The target was a DUF4174 domain-containing protein from Phaeodactylibacter luteus, and the sequence used may represent just one of its domains.

Target sequence: MQRKHCHTKATSMKYLLLSACSFLCGVAVWAQPLRAHLWESRPLILAANRADAPTLQGQLAILTQHQGEVTARDLVVYQIFPEYGLSPSGQELTPQQHAGLLKAYGPFSADQLTVVLIGKDGTVKLRQEGLVAHEALWGLIDGMPMRKIEMQREKKRHGAPGQYSGKSEQF

Its site joined a mixed polar and hydrophobic stretch from R35 to E40, including W39, with a helical face running from P145 to R157. Residues around D74 and D121 also contributed. The starting design was a 68-residue minibinder.

Starting sequence: QGGDQTSIEAYFTEDQLKIFREAKRLALKETEEDYKKALELLEKIKDENPFADYLYDYVERKLKEVQQ

Modelled complex:
């Protein structure tokens, strides 16, 4: 005799495994903002306690000063705070998007900048507390398989402009 | 910033990009059947585009993993 009367408990347990958080059926959805970036862009998550944190502002200034190299590497910057987040366009993330990024990549430091670099393949390539020098970011990215293809293609079109300074050119 | 677009979009025709993004959508479902469909799509463009060829190799590895 089959125990077709097996129980709602199995459902509960699968439910709990799926939701290390309280947003059960939405857990996979919480990663959705970054799914569009797979194979197209490299998300850089900057997590801080406040938007005006000096280390966050320092990291943003570094990226602004090197905007050409950021764009060339398809870096897209997310800012994540305890109660909200900002997309690369500066729009506030929905609560679901924000909670999903916290769940996927948190917990974050309460008092330091956390920098997370995600490759075009969706895997974490760097997680560091504190500022990351642009040379370290470029060196890491330029070793990735898709980045090597991009650089070869760019050389064929018109080579890199003269201002690109790779990791071998450290101050 | 002479080359505004260094994104993957600069390396595809419009039709290739549609095929690439549909293959990506299918591969993200992570099922054997959808991986097979993604490979069929990528086969149409992989010889002409190294990014599509790279994604093809990725999906092929994932398909083998789920078939084991």

All structures were modelled, and every effect on binding came from a computed assessment of the interface, with nothing measured. At the start, the binder's first helix lay along target R35 to E40, while its third helix met target W39, M146, I149 and E150. Each round changed the incumbent, the best design so far, and was compared with it.

Round 1 swapped Y to Q at position 11, and predicted affinity decreased. Binder Y11 had rested against target R153, but the variant could not be placed reliably. An aromatic ring offers arginine a broad face that glutamine lacks, which may explain the loss.

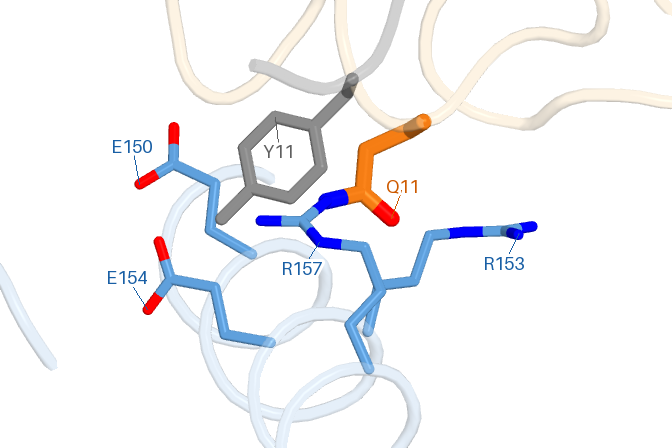
Y to Q at position 11 near target R153 and R157, with the old side chain gray, the new one orange and target residues blue. Here and below, any dashes link polar atoms that lie close in one sampled model; only those that persist from model to model count as bonds in the text.

Round 2 combined T to A at position 6 with K to R at position 24, and scored below the incumbent. Binder T6 had only grazed target D74, whereas K24 had hydrogen-bonded to the target's A36 backbone, leaned on W39 and formed a salt bridge with E40. No dependable pose emerged. Arginine keeps the charge but may fit this spot poorly, although neither swap was isolated.

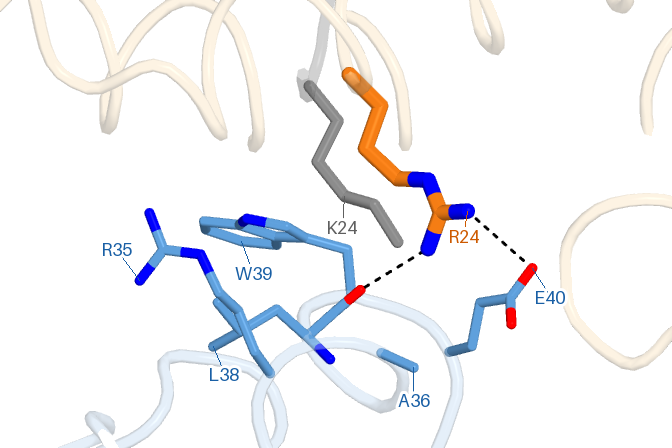
K to R at position 24, with target A36, W39 and E40.

In round 3, R to Y at position 21 was predicted to weaken binding. Binder R21 had lain against target E40 in a salt bridge, which neutral tyrosine cannot form. That was a plausible cause, though the variant's placement was too uncertain to confirm it.

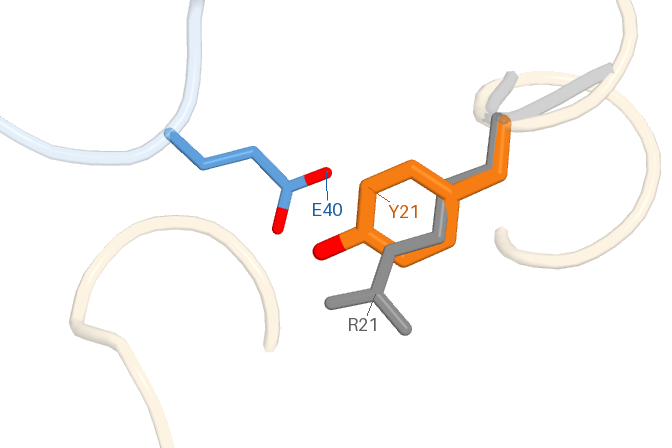
R to Y at position 21, overlaid on the earlier pose beside target E40.

Round 4 changed K to L at position 24 and was expected to reduce affinity. The model found no convincing arrangement. Leucine could offer target W39 a hydrocarbon surface, but no amino group for E40 or the A36 backbone. Together with round 2, this suggested that both lysine's charge and its slender shape mattered.

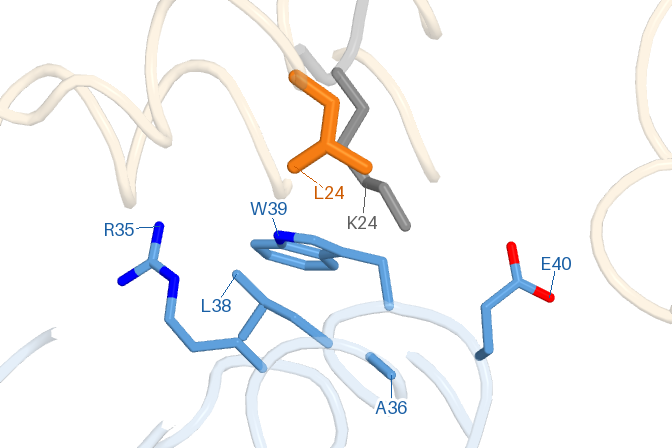
K to L at position 24, with target A36, W39 and E40.

For round 5, T to D at position 6 accompanied L to V at position 28, and predicted affinity fell. Binder L28 had touched target R35 and hydrogen-bonded to it through the binder backbone. Valine has less reach, and aspartate would bring negative charge toward target D74. With the pose unresolved, either could have been responsible.

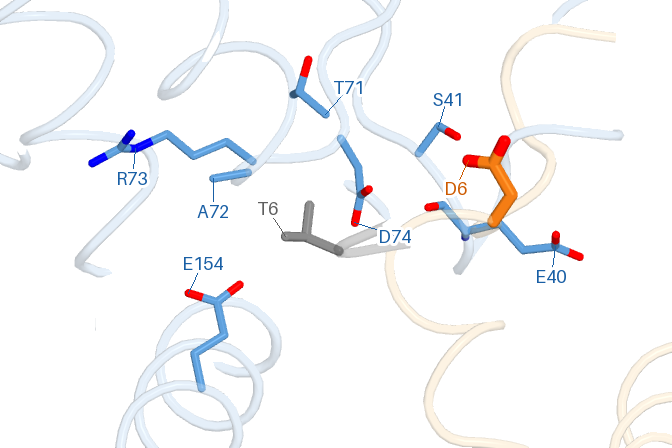
T to D at position 6, overlaid on the earlier pose near target A72 and D74.

Round 6 paired Q to M at position 1 with L to F at position 55, and scored below the incumbent. Binder Q1 had merely brushed the target's Q67, while L55 had sat against target W39. The variant had no trustworthy pose, so the contacts could not explain the decline.

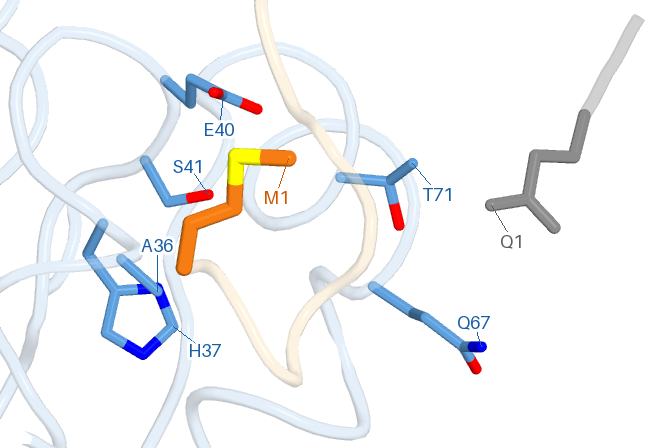
Q to M at position 1, overlaid on the earlier pose near target Q67 and T71.

Round 7 swapped L to W at position 55, and predicted affinity increased. Where leucine had met only target W39, tryptophan also reached K120, D121 and M146. The binder shifted, bringing its A27 against target W39, F51 against R153 and Y58 against D121. The broad indole and the new seating probably both helped. This design became the incumbent, carrying W55 forward.

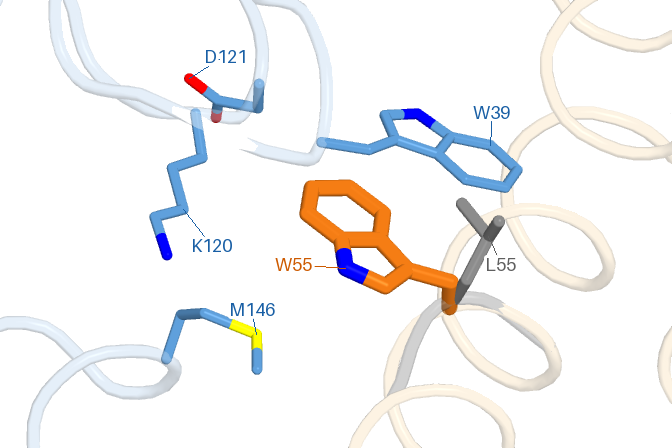
L to W at position 55 among target W39, K120, D121 and M146, with the old binder overlaid on the new pose.

In round 8, A to I at position 27 and L to W at position 28 were predicted to weaken binding sharply. Binder A27 had nestled against target W39, and L28 now lay against target L38. Enlarging both neighbours may have crowded this close approach, but there was no reliable complex in which to check.

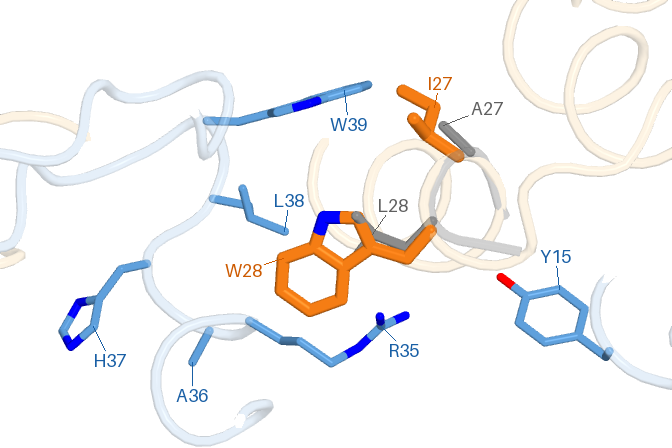
A to I at position 27 and L to W at position 28, overlaid on the earlier pose near target L38 and W39.

Round 9 made two swaps, E to G at position 30 and W to F at position 55, and scored far below the incumbent. Binder E30 had no persistent target partner, while W55 had spanned target W39, K120, D121 and M146. The variant's position was uncertain. Phenylalanine may have covered that patch poorly, as it might have in round 6, or glycine may have loosened the binder's loop.

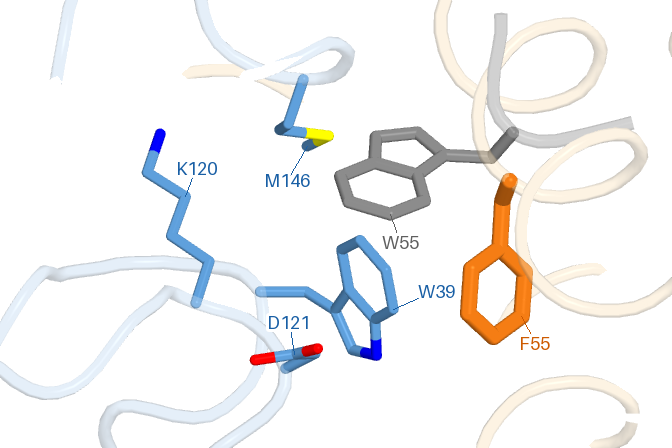
W to F at position 55, with target W39, K120, D121 and M146.

Round 10 changed Y to E at position 35, leaving predicted affinity essentially unchanged. Neither residue, in the binder's second helix, made lasting contact with the target, which fitted the neutral result even though the pose moved. The swap was not kept.

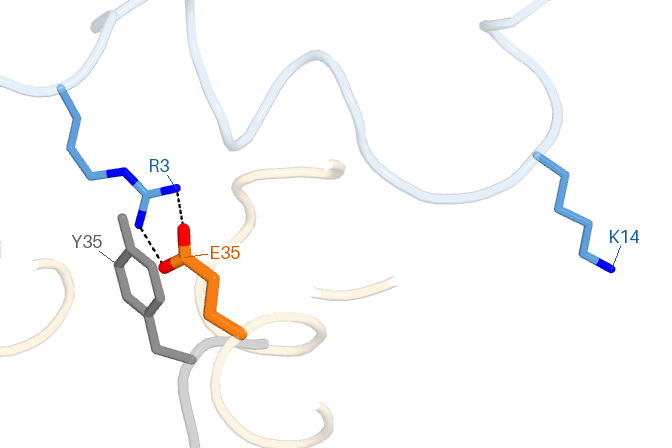
Y to E at position 35, with target R3 and K14.

Round 11 brought Y to F at position 11 together with L to Y at position 28, and was expected to reduce affinity greatly. In the incumbent, binder Y11 lay against target R153 and R157 and hydrogen-bonded to R157. Phenylalanine lacks the hydroxyl, and tyrosine at position 28 adds bulk beside target L38. No credible pose was available to separate these explanations.

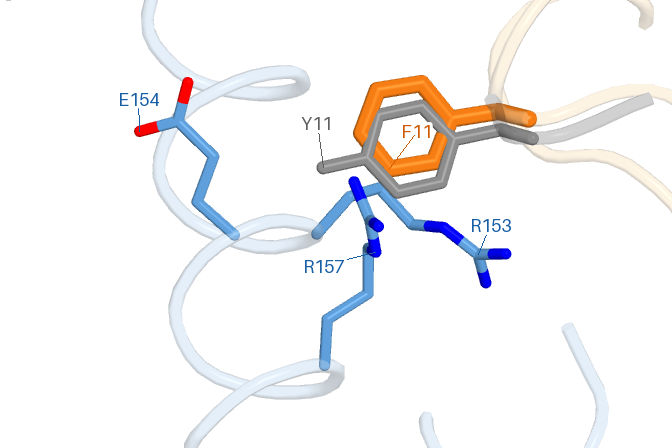
Y to F at position 11, overlaid on the earlier pose near target R153, E154 and R157.

Round 12 combined P to E at position 50 with W to I at position 55, and predicted affinity increased greatly. Binder P50 had touched target I149 and R153. Glutamate kept the I149 contact and formed salt bridges with R153 and K156, a natural match for that basic patch. Isoleucine retained only target W39 among tryptophan's partners.

The pose shifted again, setting binder F20 against target E40 and K24 against A36, while binder E9 came close to the like-charged E40. The new salt bridges offered an appealing explanation, but neither swap was tested alone. Tryptophan's wider reach was evidently dispensable in this combination. The new incumbent carried E50 and I55 forward.

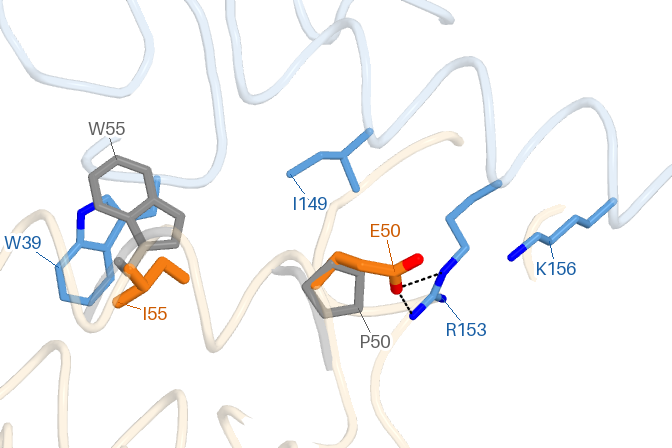
P to E at position 50 and W to I at position 55, with target W39, I149, R153 and K156 and the old binder overlaid on the new pose.

In round 13, L to I at position 28 and Y to F at position 54 scored below the incumbent. Isoleucine still touched target R35 and L38, but the backbone hydrogen bond to R35 disappeared, as did a salt bridge between binder E30 and R35. Phenylalanine kept tyrosine's contacts with target P145 and M146 and added I149. The polar losses around R35 may have outweighed that addition.

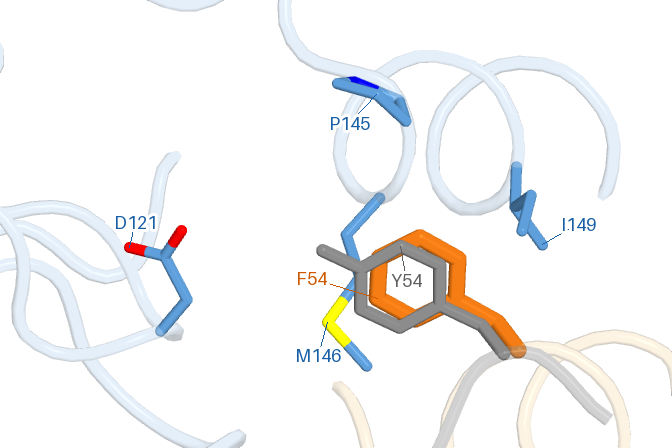
Y to F at position 54, with target P145, M146 and I149.

Round 14 swapped A to Y at position 27 and was predicted to weaken binding substantially. Alanine's snug contact with target W39 gave way to a hydrogen bond, and the binder moved, taking its E9 away from target E40. Despite the new bond and the relief of a like-charge pairing, the ring was probably too large here, consistent with round 8.

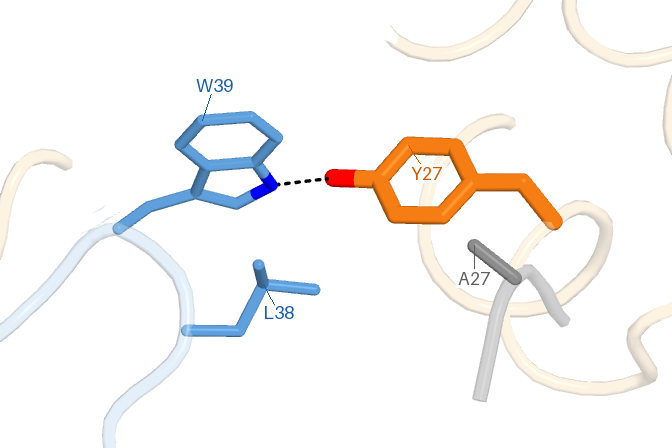
A to Y at position 27, beside target L38 and W39.

Round 15 paired F to L at position 20 with L to G at position 28, and predicted affinity dropped steeply. Binder F20 had covered target W39 and E40, and L28 had engaged R35 and L38. The model could not settle on a binding position. Both swaps removed hydrophobic surface, and glycine may also have destabilized the first helix.

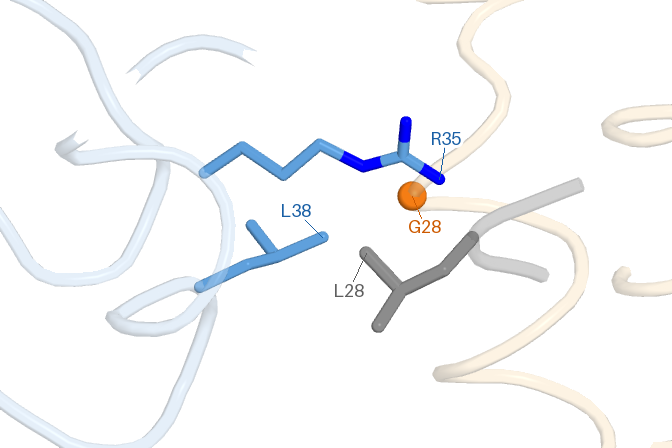
L to G at position 28, with target R35 and L38.

For round 16, T to D at position 6 and Y to M at position 54 were expected to reduce affinity markedly. By now binder T6 hydrogen-bonded to target D74 and the A72 backbone. Aspartate would lose that donor hydroxyl and face a like charge, while methionine would remove the ring lying on target P145 and M146. Both explanations remained tentative without a reliable pose.

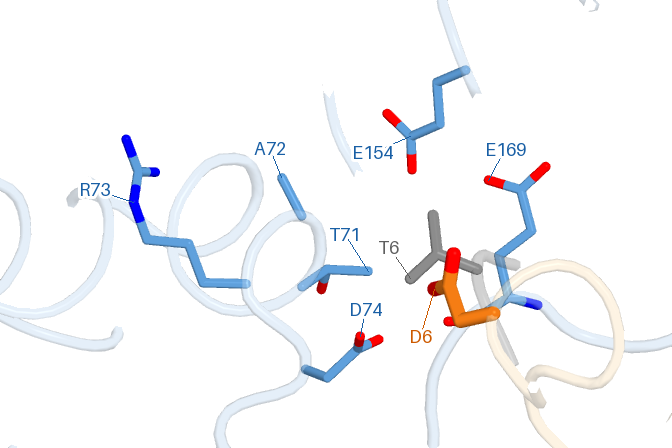
T to D at position 6, with target A72, R73 and D74.

Round 17 changed F to S at position 20 and scored far below the incumbent. Phenylalanine had lain across target W39 and E40, but serine only skimmed W39, and the pose shifted. This single swap suggested that the position needed a large hydrophobic surface, perhaps an aromatic one given round 15.

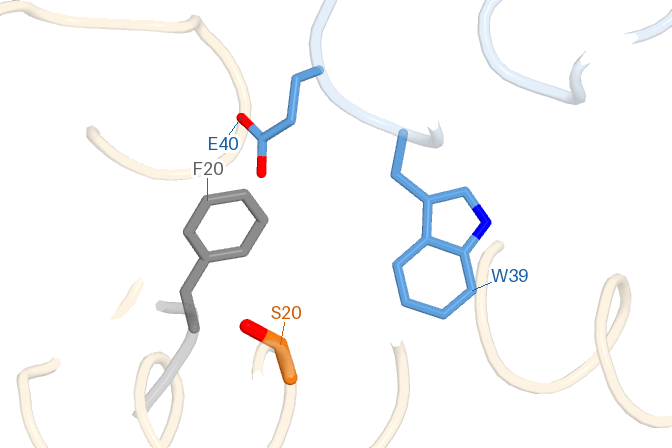
F to S at position 20, beside target W39 and E40.

In round 18, K to F at position 24 came with Y to R at position 54, and predicted affinity decreased sharply. Binder K24 had hydrogen-bonded to the target's A36 and L38 backbones, touched those residues and W39, and paired with E40. Phenylalanine could supply none of those polar bonds, while arginine would place a charge by nonpolar target P145 and M146. The complex was too uncertain to apportion the loss.

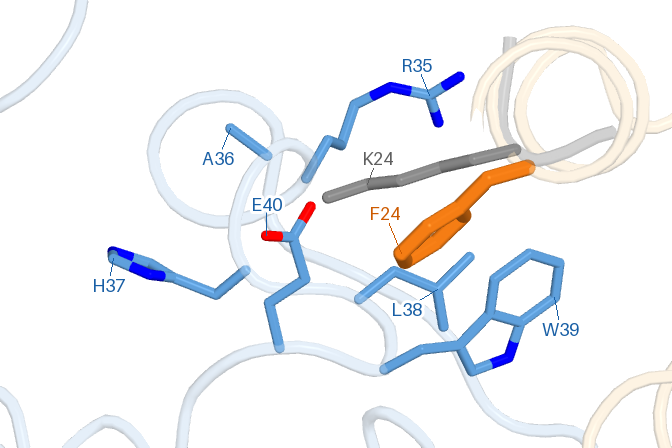
K to F at position 24, overlaid on the earlier pose near target A36, L38, W39 and E40.

The best design overall was the one from round 12. It differed from the start by P to E at position 50 and L to I at position 55, had a confidently modelled interface, and scored far above the starting design.

Final sequence: QGGDQTSIEAYFTEDQLKIFREAKRLALKETEEDYKKALELLEKIKDENEFADYIYDYVERKLKEVQQ

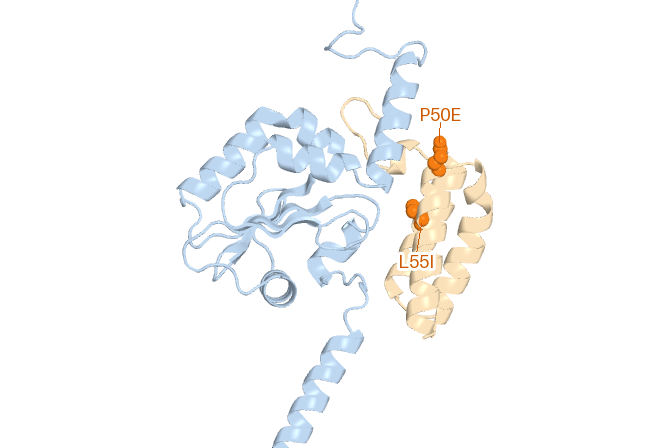
The final complex, with the target pale blue, the binder pale orange and side chains that differ from the start as orange spheres.

For this target, the predictions favored a hydrophobic cradle around W39, built from binder F20, A27, I55, Y58 and V59, with a large ring at position 20 and a small side chain at 27. Position 55 did not follow a simple size rule: tryptophan improved on leucine, isoleucine served in the best design alongside E50, and both phenylalanine variants lost ground. Binder K24 suited target E40 and the nearby backbone, and L28 suited R35 and L38. On the target's helical face, the favored design placed F51 and Y54 over the nonpolar patch around M146, glutamate at position 50 beside R153 and K156, and Y11 against R153 and R157. Binder T6 supplied a hydroxyl near target D74.

The predictions argued against enlarging position 27, putting serine at position 20, trading Y11 for glutamine or removing the charge at 24. Tyrosine at 21 also fared poorly in the starting pose. Replacements at positions 6, 28 and 54 appeared only in paired swaps, all unfavorable, so the case for keeping threonine, leucine and tyrosine there was consistent but less direct.